User: The target is the FmhA protein from Bacilli: MQFVNITPEEFEQFTQNNFSHYTQTRVYFDSREQKQGDAHLLGVKNDSGEVLAAGMFTEARALKYFKYFYSQRGPVMDYNNIALVDFYFKSLTTYLKKHNCLYVLLDPYILENIRSADGEILKSFDNRTLIQTLDKLGYQHQGYSVGYSQTSQIRWHSVLDLTNKTPNQLLKEMDYQTRRNIKRTEEMGC
The starting design is a 66-residue minibinder: NPFLDSPLFDPDDPEDVALRARARAIAAANPGFTAIFAFSWYDDDGRERVTVLVRDADGRIFHLTQ

Folding the sequences together gives this model.
Amino acid sequence: MQFVNITPEEFEQFTQNNFSHYTQTRVYFDSREQKQGDAHLLGVKNDSGEVLAAGMFTEARALKYFKYFYSQRGPVMDYNNIALVDFYFKSLTTYLKKHNCLYVLLDPYILENIRSADGEILKSFDNRTLIQTLDKLGYQHQGYSVGYSQTSQIRWHSVLDLTNKTPNQLLKEMDYQTRRNIKRTEEMGC
Amino acid sequence: NPFLDSPLFDPDDPEDVALRARARAIAAANPGFTAIFAFSWYDDDGRERVTVLVRDADGRIFHLTQ
């Protein structure tokens, strides 16, 4: 498995073939890029190049030289596949640290029940193993105490540990690709 | 406070100075919580919002947005 930046076309194909919230679609990505240009499309591919997981993450200024990231109702994957979850989120942490991320928030659309047209529960999910897996990776489940609806807004956050470095040290470690992307955006905006 | 007093805030950046001050005010108004992170963002209407992440004594995280 490889963690990679995926194309908008790959993101579209994946999110058309897997259940995703409207905030995890090609249309929403295109709208975001037209206005802000702050989105990252991050996926996992198997050895055959098939996308197994994908998510749109938006970045924003946290402090002068640091960012926070948000994946609204993402990333999208089979959250019952714990090996995939483990790989994705380990890789995500490495990626986000390279982009000077201090904080990441994500609230994937996690299924509790699947219902028939008559409202009968066809399948139930127990998310306790998933929560424990993500906790071990540094993604803390927020619980159900935040002022969101009672139904299934499961949120994780991670405060990434940059505390042992000065702002100047962190600036020296800024990813080359981040600097190159900024320059490309300016050239395109002429 | 390990976050609010950290060197991650640039004292010469007016936005970092303002954010720290607002985060301190929000934390002071909500005793029993410890600020662990803060950031500003622009909503869909273009208004600047500030969110402070706080932790309670049980380790639960809350978002306080103004």
Where do they meet?

Expert: The binder's Leu8 and Phe9 rest on target Leu63, Phe66 and Leu170. Its acidic Asp10, Asp13, Glu15 and Asp16 pair with target Arg61 and Lys64, while its Phe37 and Phe39 cover a patch around target Ala62, Tyr68 and Tyr103. All structures and binding effects here are computed, not measured.

User: Does the Leu8Thr, Phe39Leu variant retain, exceed or fall short of the starting design's binding?

Expert: It is predicted to fall far short. Binder Leu8 lies against target Phe66 and Leu170, and binder Phe39 against target Ala62, Tyr68 and Tyr103. The variant has no reliable pose, perhaps because both replacements offer less nonpolar surface. The start remains the working design.

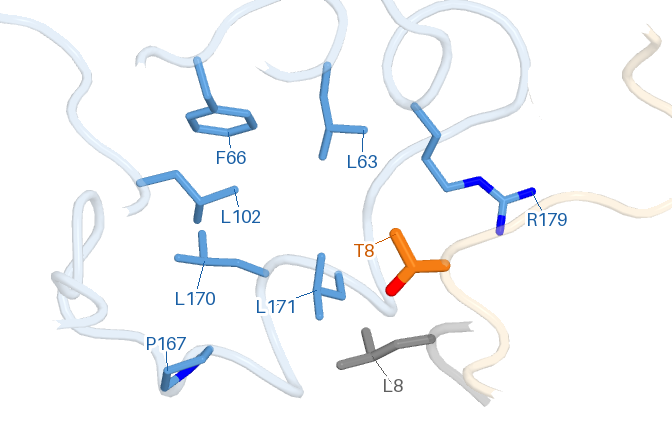
Leu8Thr near target Phe66 and Leu170, with the old side chain gray, the new one orange and target residues blue. Throughout, dashed lines are the polar contacts of just the one model drawn; the text goes by what most predictions agree on, which may be fewer bonds.

User: Would Glu15Arg with Ala27Met be worth keeping?

Expert: Yes, predicted binding improves, and both enter the working design. The contacts don't explain why. Binder position 15 trades a salt bridge with target Arg61 for a close like charge, although it still packs there. Position 27 has no stable target contact before or after.

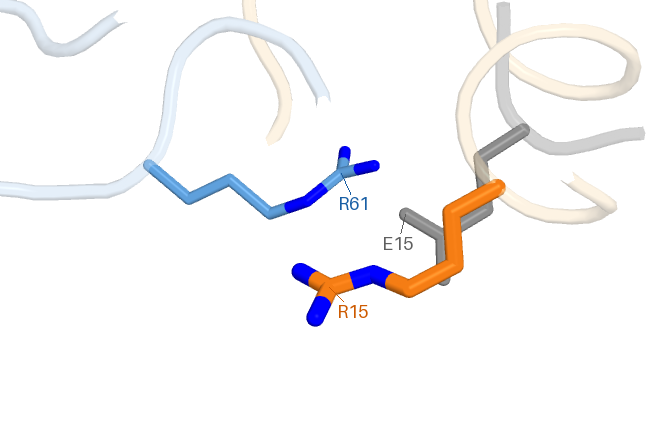
Glu15Arg beside target Arg61.

User: What happens to binding with Ile61Met and Gln66Asn?

Expert: It improves in the prediction, so both carry forward. On the binder's third strand, Ile61 touches target Gln142 and His157, whereas methionine keeps only the latter. Binder position 66 makes no lasting contact either way, leaving the gain unexplained.

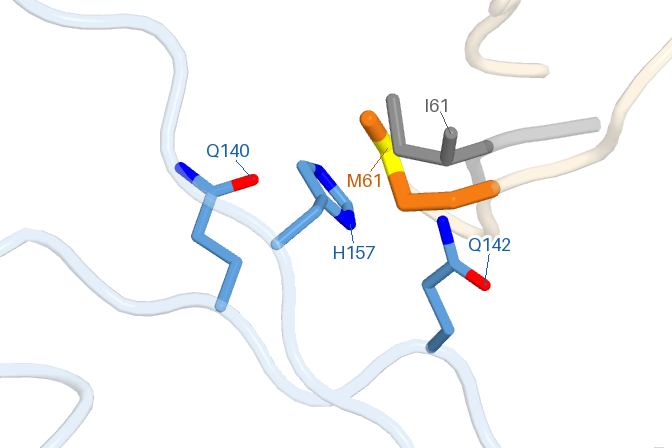
Ile61Met near target Gln142 and His157.

User: Do Leu8Tyr, Arg15Tyr and Phe37Glu impair binding?

Expert: Yes, predicted binding is severely impaired, so they are dropped. Binder Phe37 sits among target Ala62, Tyr68, Leu102 and Tyr103, where burying a carboxylate is probably costly. With three substitutions and no dependable pose, though, the cause is uncertain.

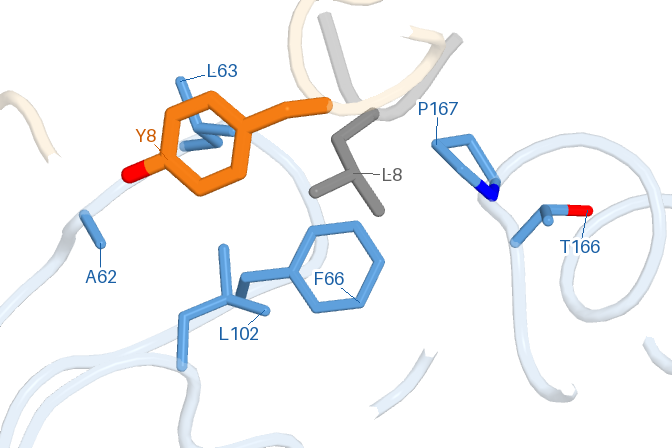
Leu8Tyr overlaid on the earlier pose, near target Phe66, Leu102 and Pro167.

User: Would you expect Phe9Val and Asp10Ala to help the binder engage?

Expert: No, they are expected to hinder it greatly and are not kept. In the binder's loop, Phe9 leans on target Leu63, and Asp10 forms a salt bridge with target Lys64. Valine has less reach and alanine no charge, which may be why no clear pose emerges.

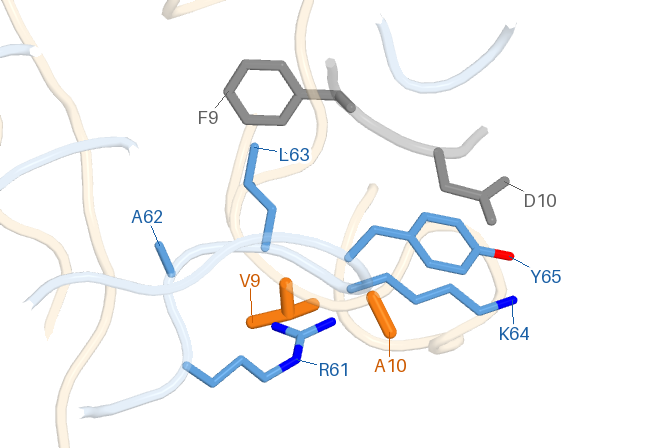
Phe9Val and Asp10Ala overlaid on the earlier pose, near target Leu63 and Lys64.

User: Does Phe9His with Asp10Leu match, exceed or fall short of the working design?

Expert: It falls far short in predicted binding and is set aside. No pose is trustworthy, but histidine would offer target Leu63 a more polar ring, and leucine cannot pair with the charge of target Lys64.

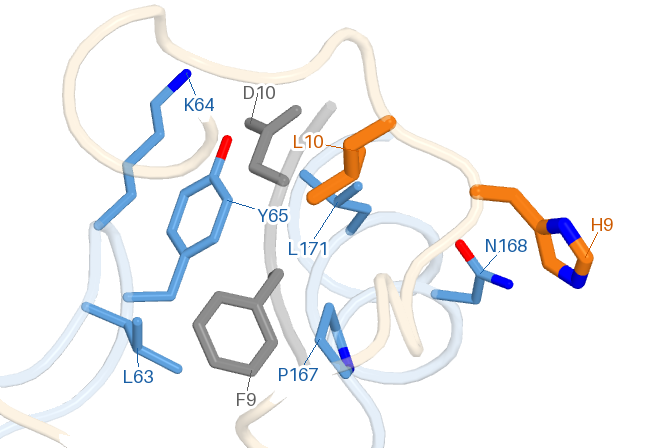
Phe9His and Asp10Leu overlaid on the earlier pose, near target Leu63 and Lys64.

User: If Leu8Tyr, Phe9Met and Met61Gln were adopted, would they be worth keeping?

Expert: No, predicted binding declines sharply. In a shifted pose, binder Tyr8 hydrogen-bonds to the backbone of target Leu162 and Lys165, and binder Gln61 to target Gln142. Binder Met9, however, only grazes target Leu63, where phenylalanine packs. The new polar bonds may not repay that loss.

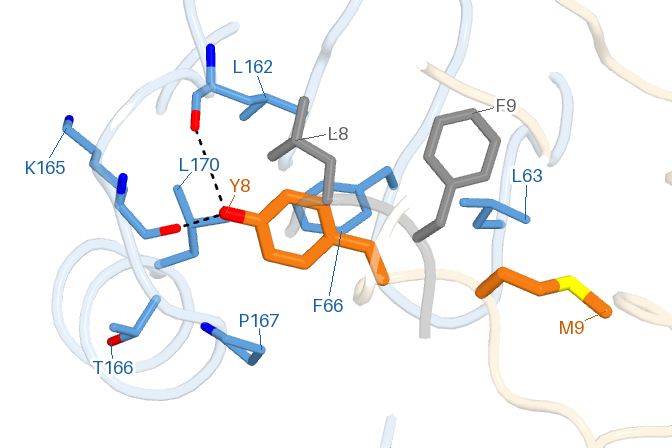
Leu8Tyr and Phe9Met among target Leu63, Phe66, Leu162 and Lys165.

User: What happens if we go with Asp13Ser and Leu19Ile?

Expert: Modelled binding gets much weaker, so the working design stands. Binder Asp13 forms a salt bridge with target Arg61, while binder Leu19 only brushes target Ala62 and Leu63. The variant cannot be placed reliably. Losing the charge is a plausible cause, though isoleucine may also suit the helix less well.

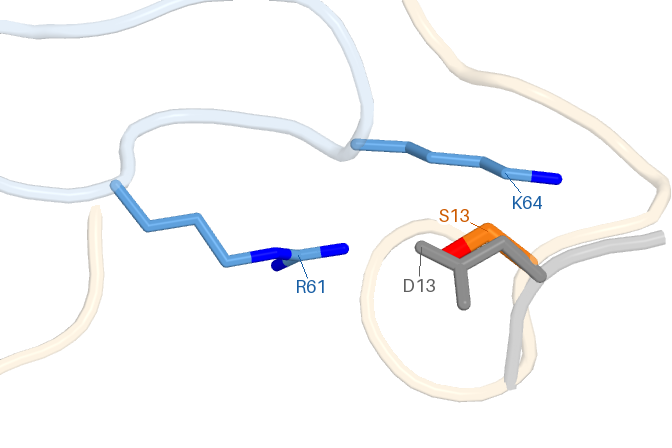
Asp13Ser overlaid on the earlier pose, near target Arg61 and Lys64.

User: Does Arg15Lys with Asp16Ile impair binding?

Expert: Yes, the predicted loss is large, and neither stays. Binder Asp16 pairs with target Arg61, packs against target Leu63 and Lys64, and hydrogen-bonds to the latter's backbone. Isoleucine's side chain can make neither polar interaction, whereas lysine preserves the charge at 15. That points to Asp16Ile, without a firm pose to confirm it.

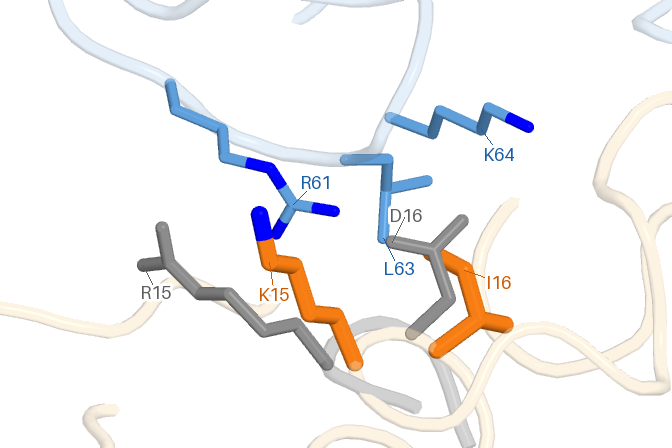
Arg15Lys and Asp16Ile overlaid on the earlier pose, near target Arg61, Leu63 and Lys64.

User: Should Phe37His and Met61Ile help engagement?

Expert: No, they are predicted to hinder it badly and are discarded. No convincing pose appears. Histidine may be too polar for the patch around target Tyr68 and Leu102, and Met61Ile reverses part of an earlier favorable pair.

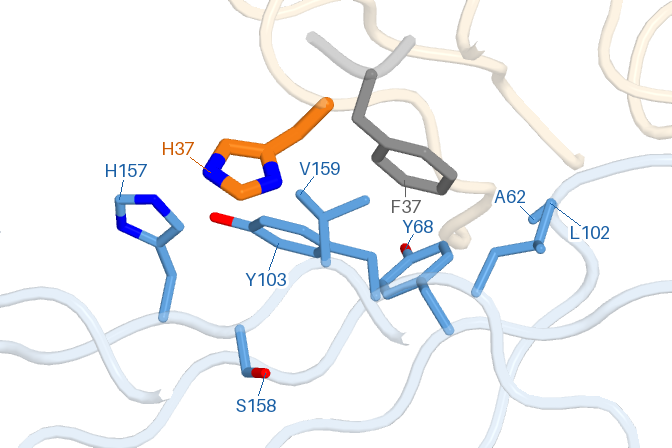
Phe37His overlaid on the earlier pose, near target Tyr68, Leu102 and Tyr103.

User: How does the Leu8Asp, Arg15His, Ser40Asp variant compare with the working design?

Expert: Its computed binding falls far short, so nothing changes. Binder Leu8 nestles against target Phe66, Leu102 and Pro167, probably a poor home for a charge, and binder Ser40 skims target Arg61 and Tyr68. The variant's placement is too uncertain to show what replaces those contacts.

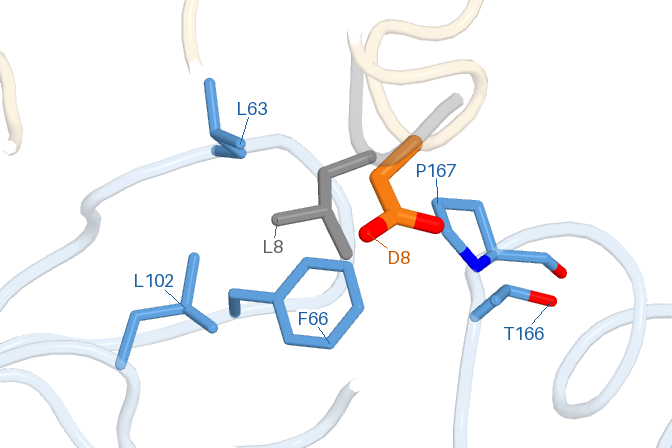
Leu8Asp overlaid on the earlier pose, near target Phe66, Leu102 and Pro167.

User: Would Leu8Phe with Phe37Leu be worth adopting?

Expert: No, predicted binding declines steeply, with no settled pose. Both binder positions stay hydrophobic, so shape may matter: a ring could crowd target Phe66 and Pro167, or leucine could fit poorly beside target Tyr68 and Tyr103.

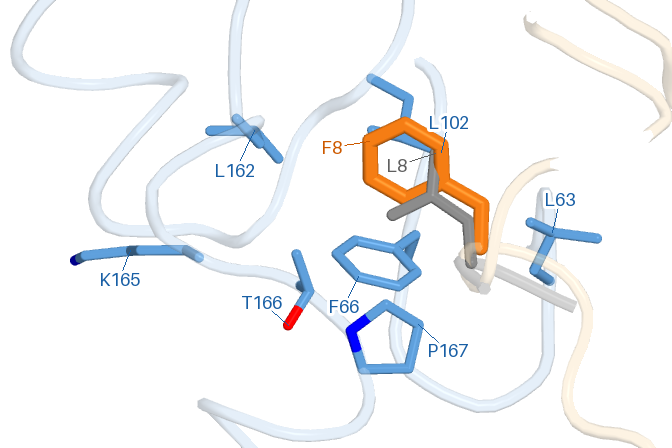
Leu8Phe overlaid on the earlier pose, near target Phe66, Leu102 and Pro167.

User: What happens to binding with Phe33Tyr, Phe37Ile and Arg60Val?

Expert: It is predicted to improve, making this the working design. Binder Ile37 keeps the contacts with target Ala62, Tyr68, Leu102 and Tyr103, so a ring appears unnecessary. The pose shifts, bringing binder Leu8 onto target Leu63 and Leu170, and binder Ile36 onto target Tyr103. Positions 33 and 60 make no consistent target contact but may still contribute.

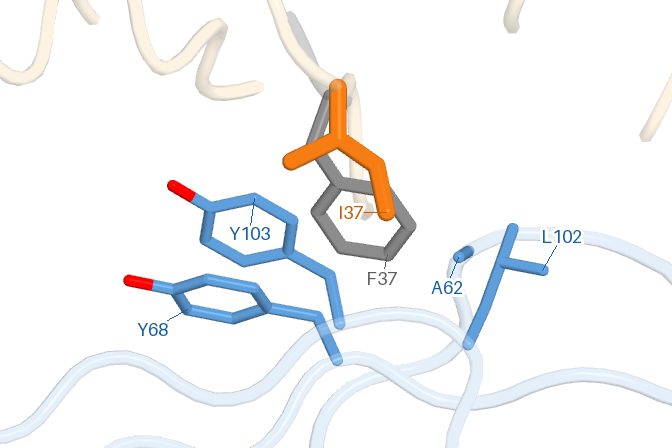
Phe37Ile among target Ala62, Tyr68, Leu102 and Tyr103, with the old binder overlaid on the new pose.

User: Do Pro7Met, Leu8Tyr and Asp16Gln impair binding?

Expert: Yes, heavily in the prediction, and none is kept. Binder Pro7 meets target Pro167, and binder Leu8 meets target Leu63, Phe66 and Leu170. The variant lacks a reliable pose. Its loop may fit less well, and glutamine cannot supply the salt bridge to target Arg61.

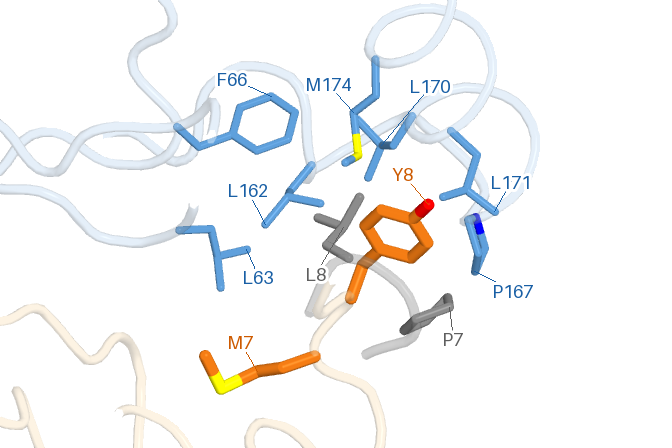
Pro7Met and Leu8Tyr overlaid on the earlier pose, near target Phe66, Pro167 and Leu170.

User: Would you expect Trp41Ser, Asp56Asn and Asp58Gln to help?

Expert: Yes, they are expected to help, and all join the working design. Binder position 41 loses a glancing contact with target Gln36, and positions 56 and 58 have no stable partner on the target. Elsewhere, binder Phe39 gains packing against target Ala62, and binder Met61 against target Leu105, so the benefit may be indirect.

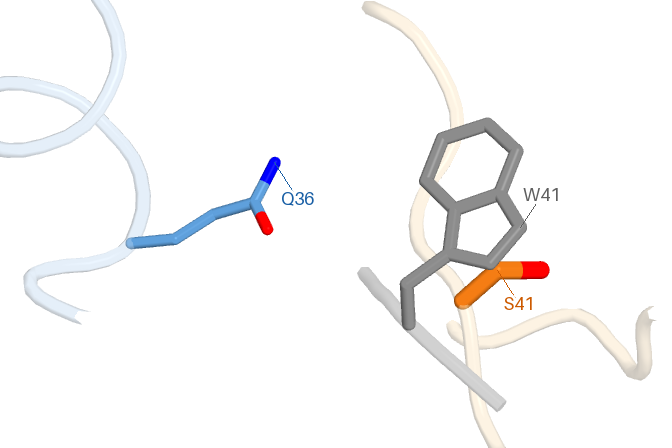
Trp41Ser near target Gln36.

User: Does Leu19Ala with Met61Arg retain, exceed or fall short of that binding?

Expert: It is predicted to fall far short and is dropped. Binder Met61 lies against target Leu105 and Gln142, whereas arginine scarcely reaches target Thr163. Binder Ala19 loses leucine's light contacts. The pose also shifts, and binder Asp16 loses its hydrogen bond to the backbone of target Lys64, which may add to the cost.

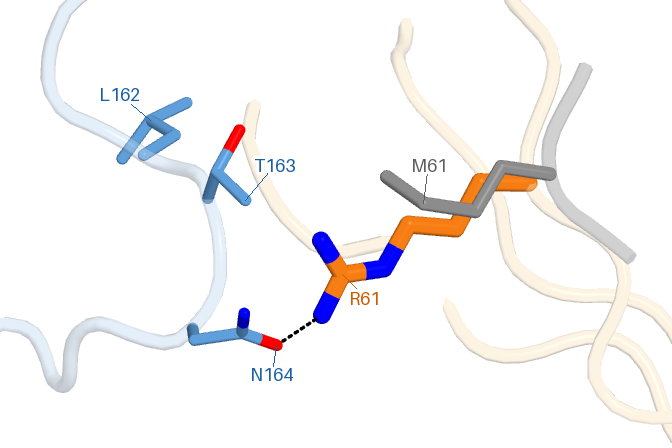
Met61Arg near target Leu162, Thr163 and Asn164, with the old binder overlaid on the new pose.

User: Would Asp13Lys, Ile36Val and His63Phe be worth keeping?

Expert: No, computed binding declines greatly, and no pose is dependable. Lysine would reverse the charge facing target Arg61, and valine would offer target Tyr103 less surface. Phenylalanine cannot make binder His63's hydrogen bond to target Tyr68. Any of these could contribute.

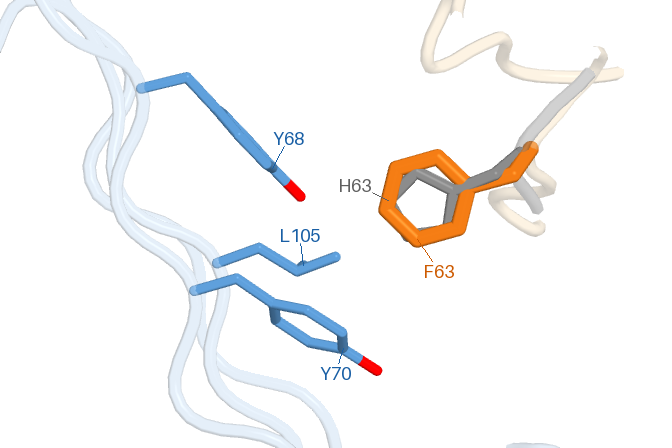
His63Phe overlaid on the earlier pose, near target Tyr68, Tyr70 and Leu105.

User: Which design comes out best overall?

Expert: The one carrying Glu15Arg, Ala27Met, Phe33Tyr, Phe37Ile, Trp41Ser, Asp56Asn, Asp58Gln, Arg60Val, Ile61Met and Gln66Asn. It is predicted to bind far better than the start, with a confidently modelled interface.
Its sequence is: NPFLDSPLFDPDDPRDVALRARARAIMAANPGYTAIIAFSSYDDDGRERVTVLVRNAQGVMFHLTN

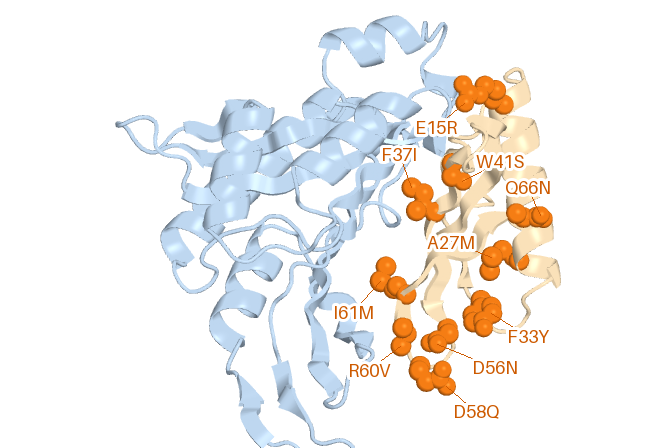
The final complex, with the target pale blue, the binder pale orange and side chains that differ from the start as orange spheres.

User: What does this target want from a binder?

Expert: The predictions favor an acidic cluster flanked by fitted hydrophobic groups. Binder Asp10, Asp13 and Asp16 meet target Arg61 and Lys64, although position 15 need not be acidic. Binder Leu8 and Phe9 cover the nonpolar surface around target Leu63 and Phe66.

On the binder's strands, they favor isoleucine or phenylalanine at 37 and phenylalanine at 39, facing target Ala62 and Tyr68. Binder Met61 adds packing against target Leu105 and Gln142, and binder His63 a hydrogen bond to target Tyr68.

They disfavor variants that remove those three aspartates, replace Leu8 or Phe9, put glutamate, histidine or leucine at 37, or put glutamine or arginine at 61. Every variant combines substitutions, so each of these preferences is an inference.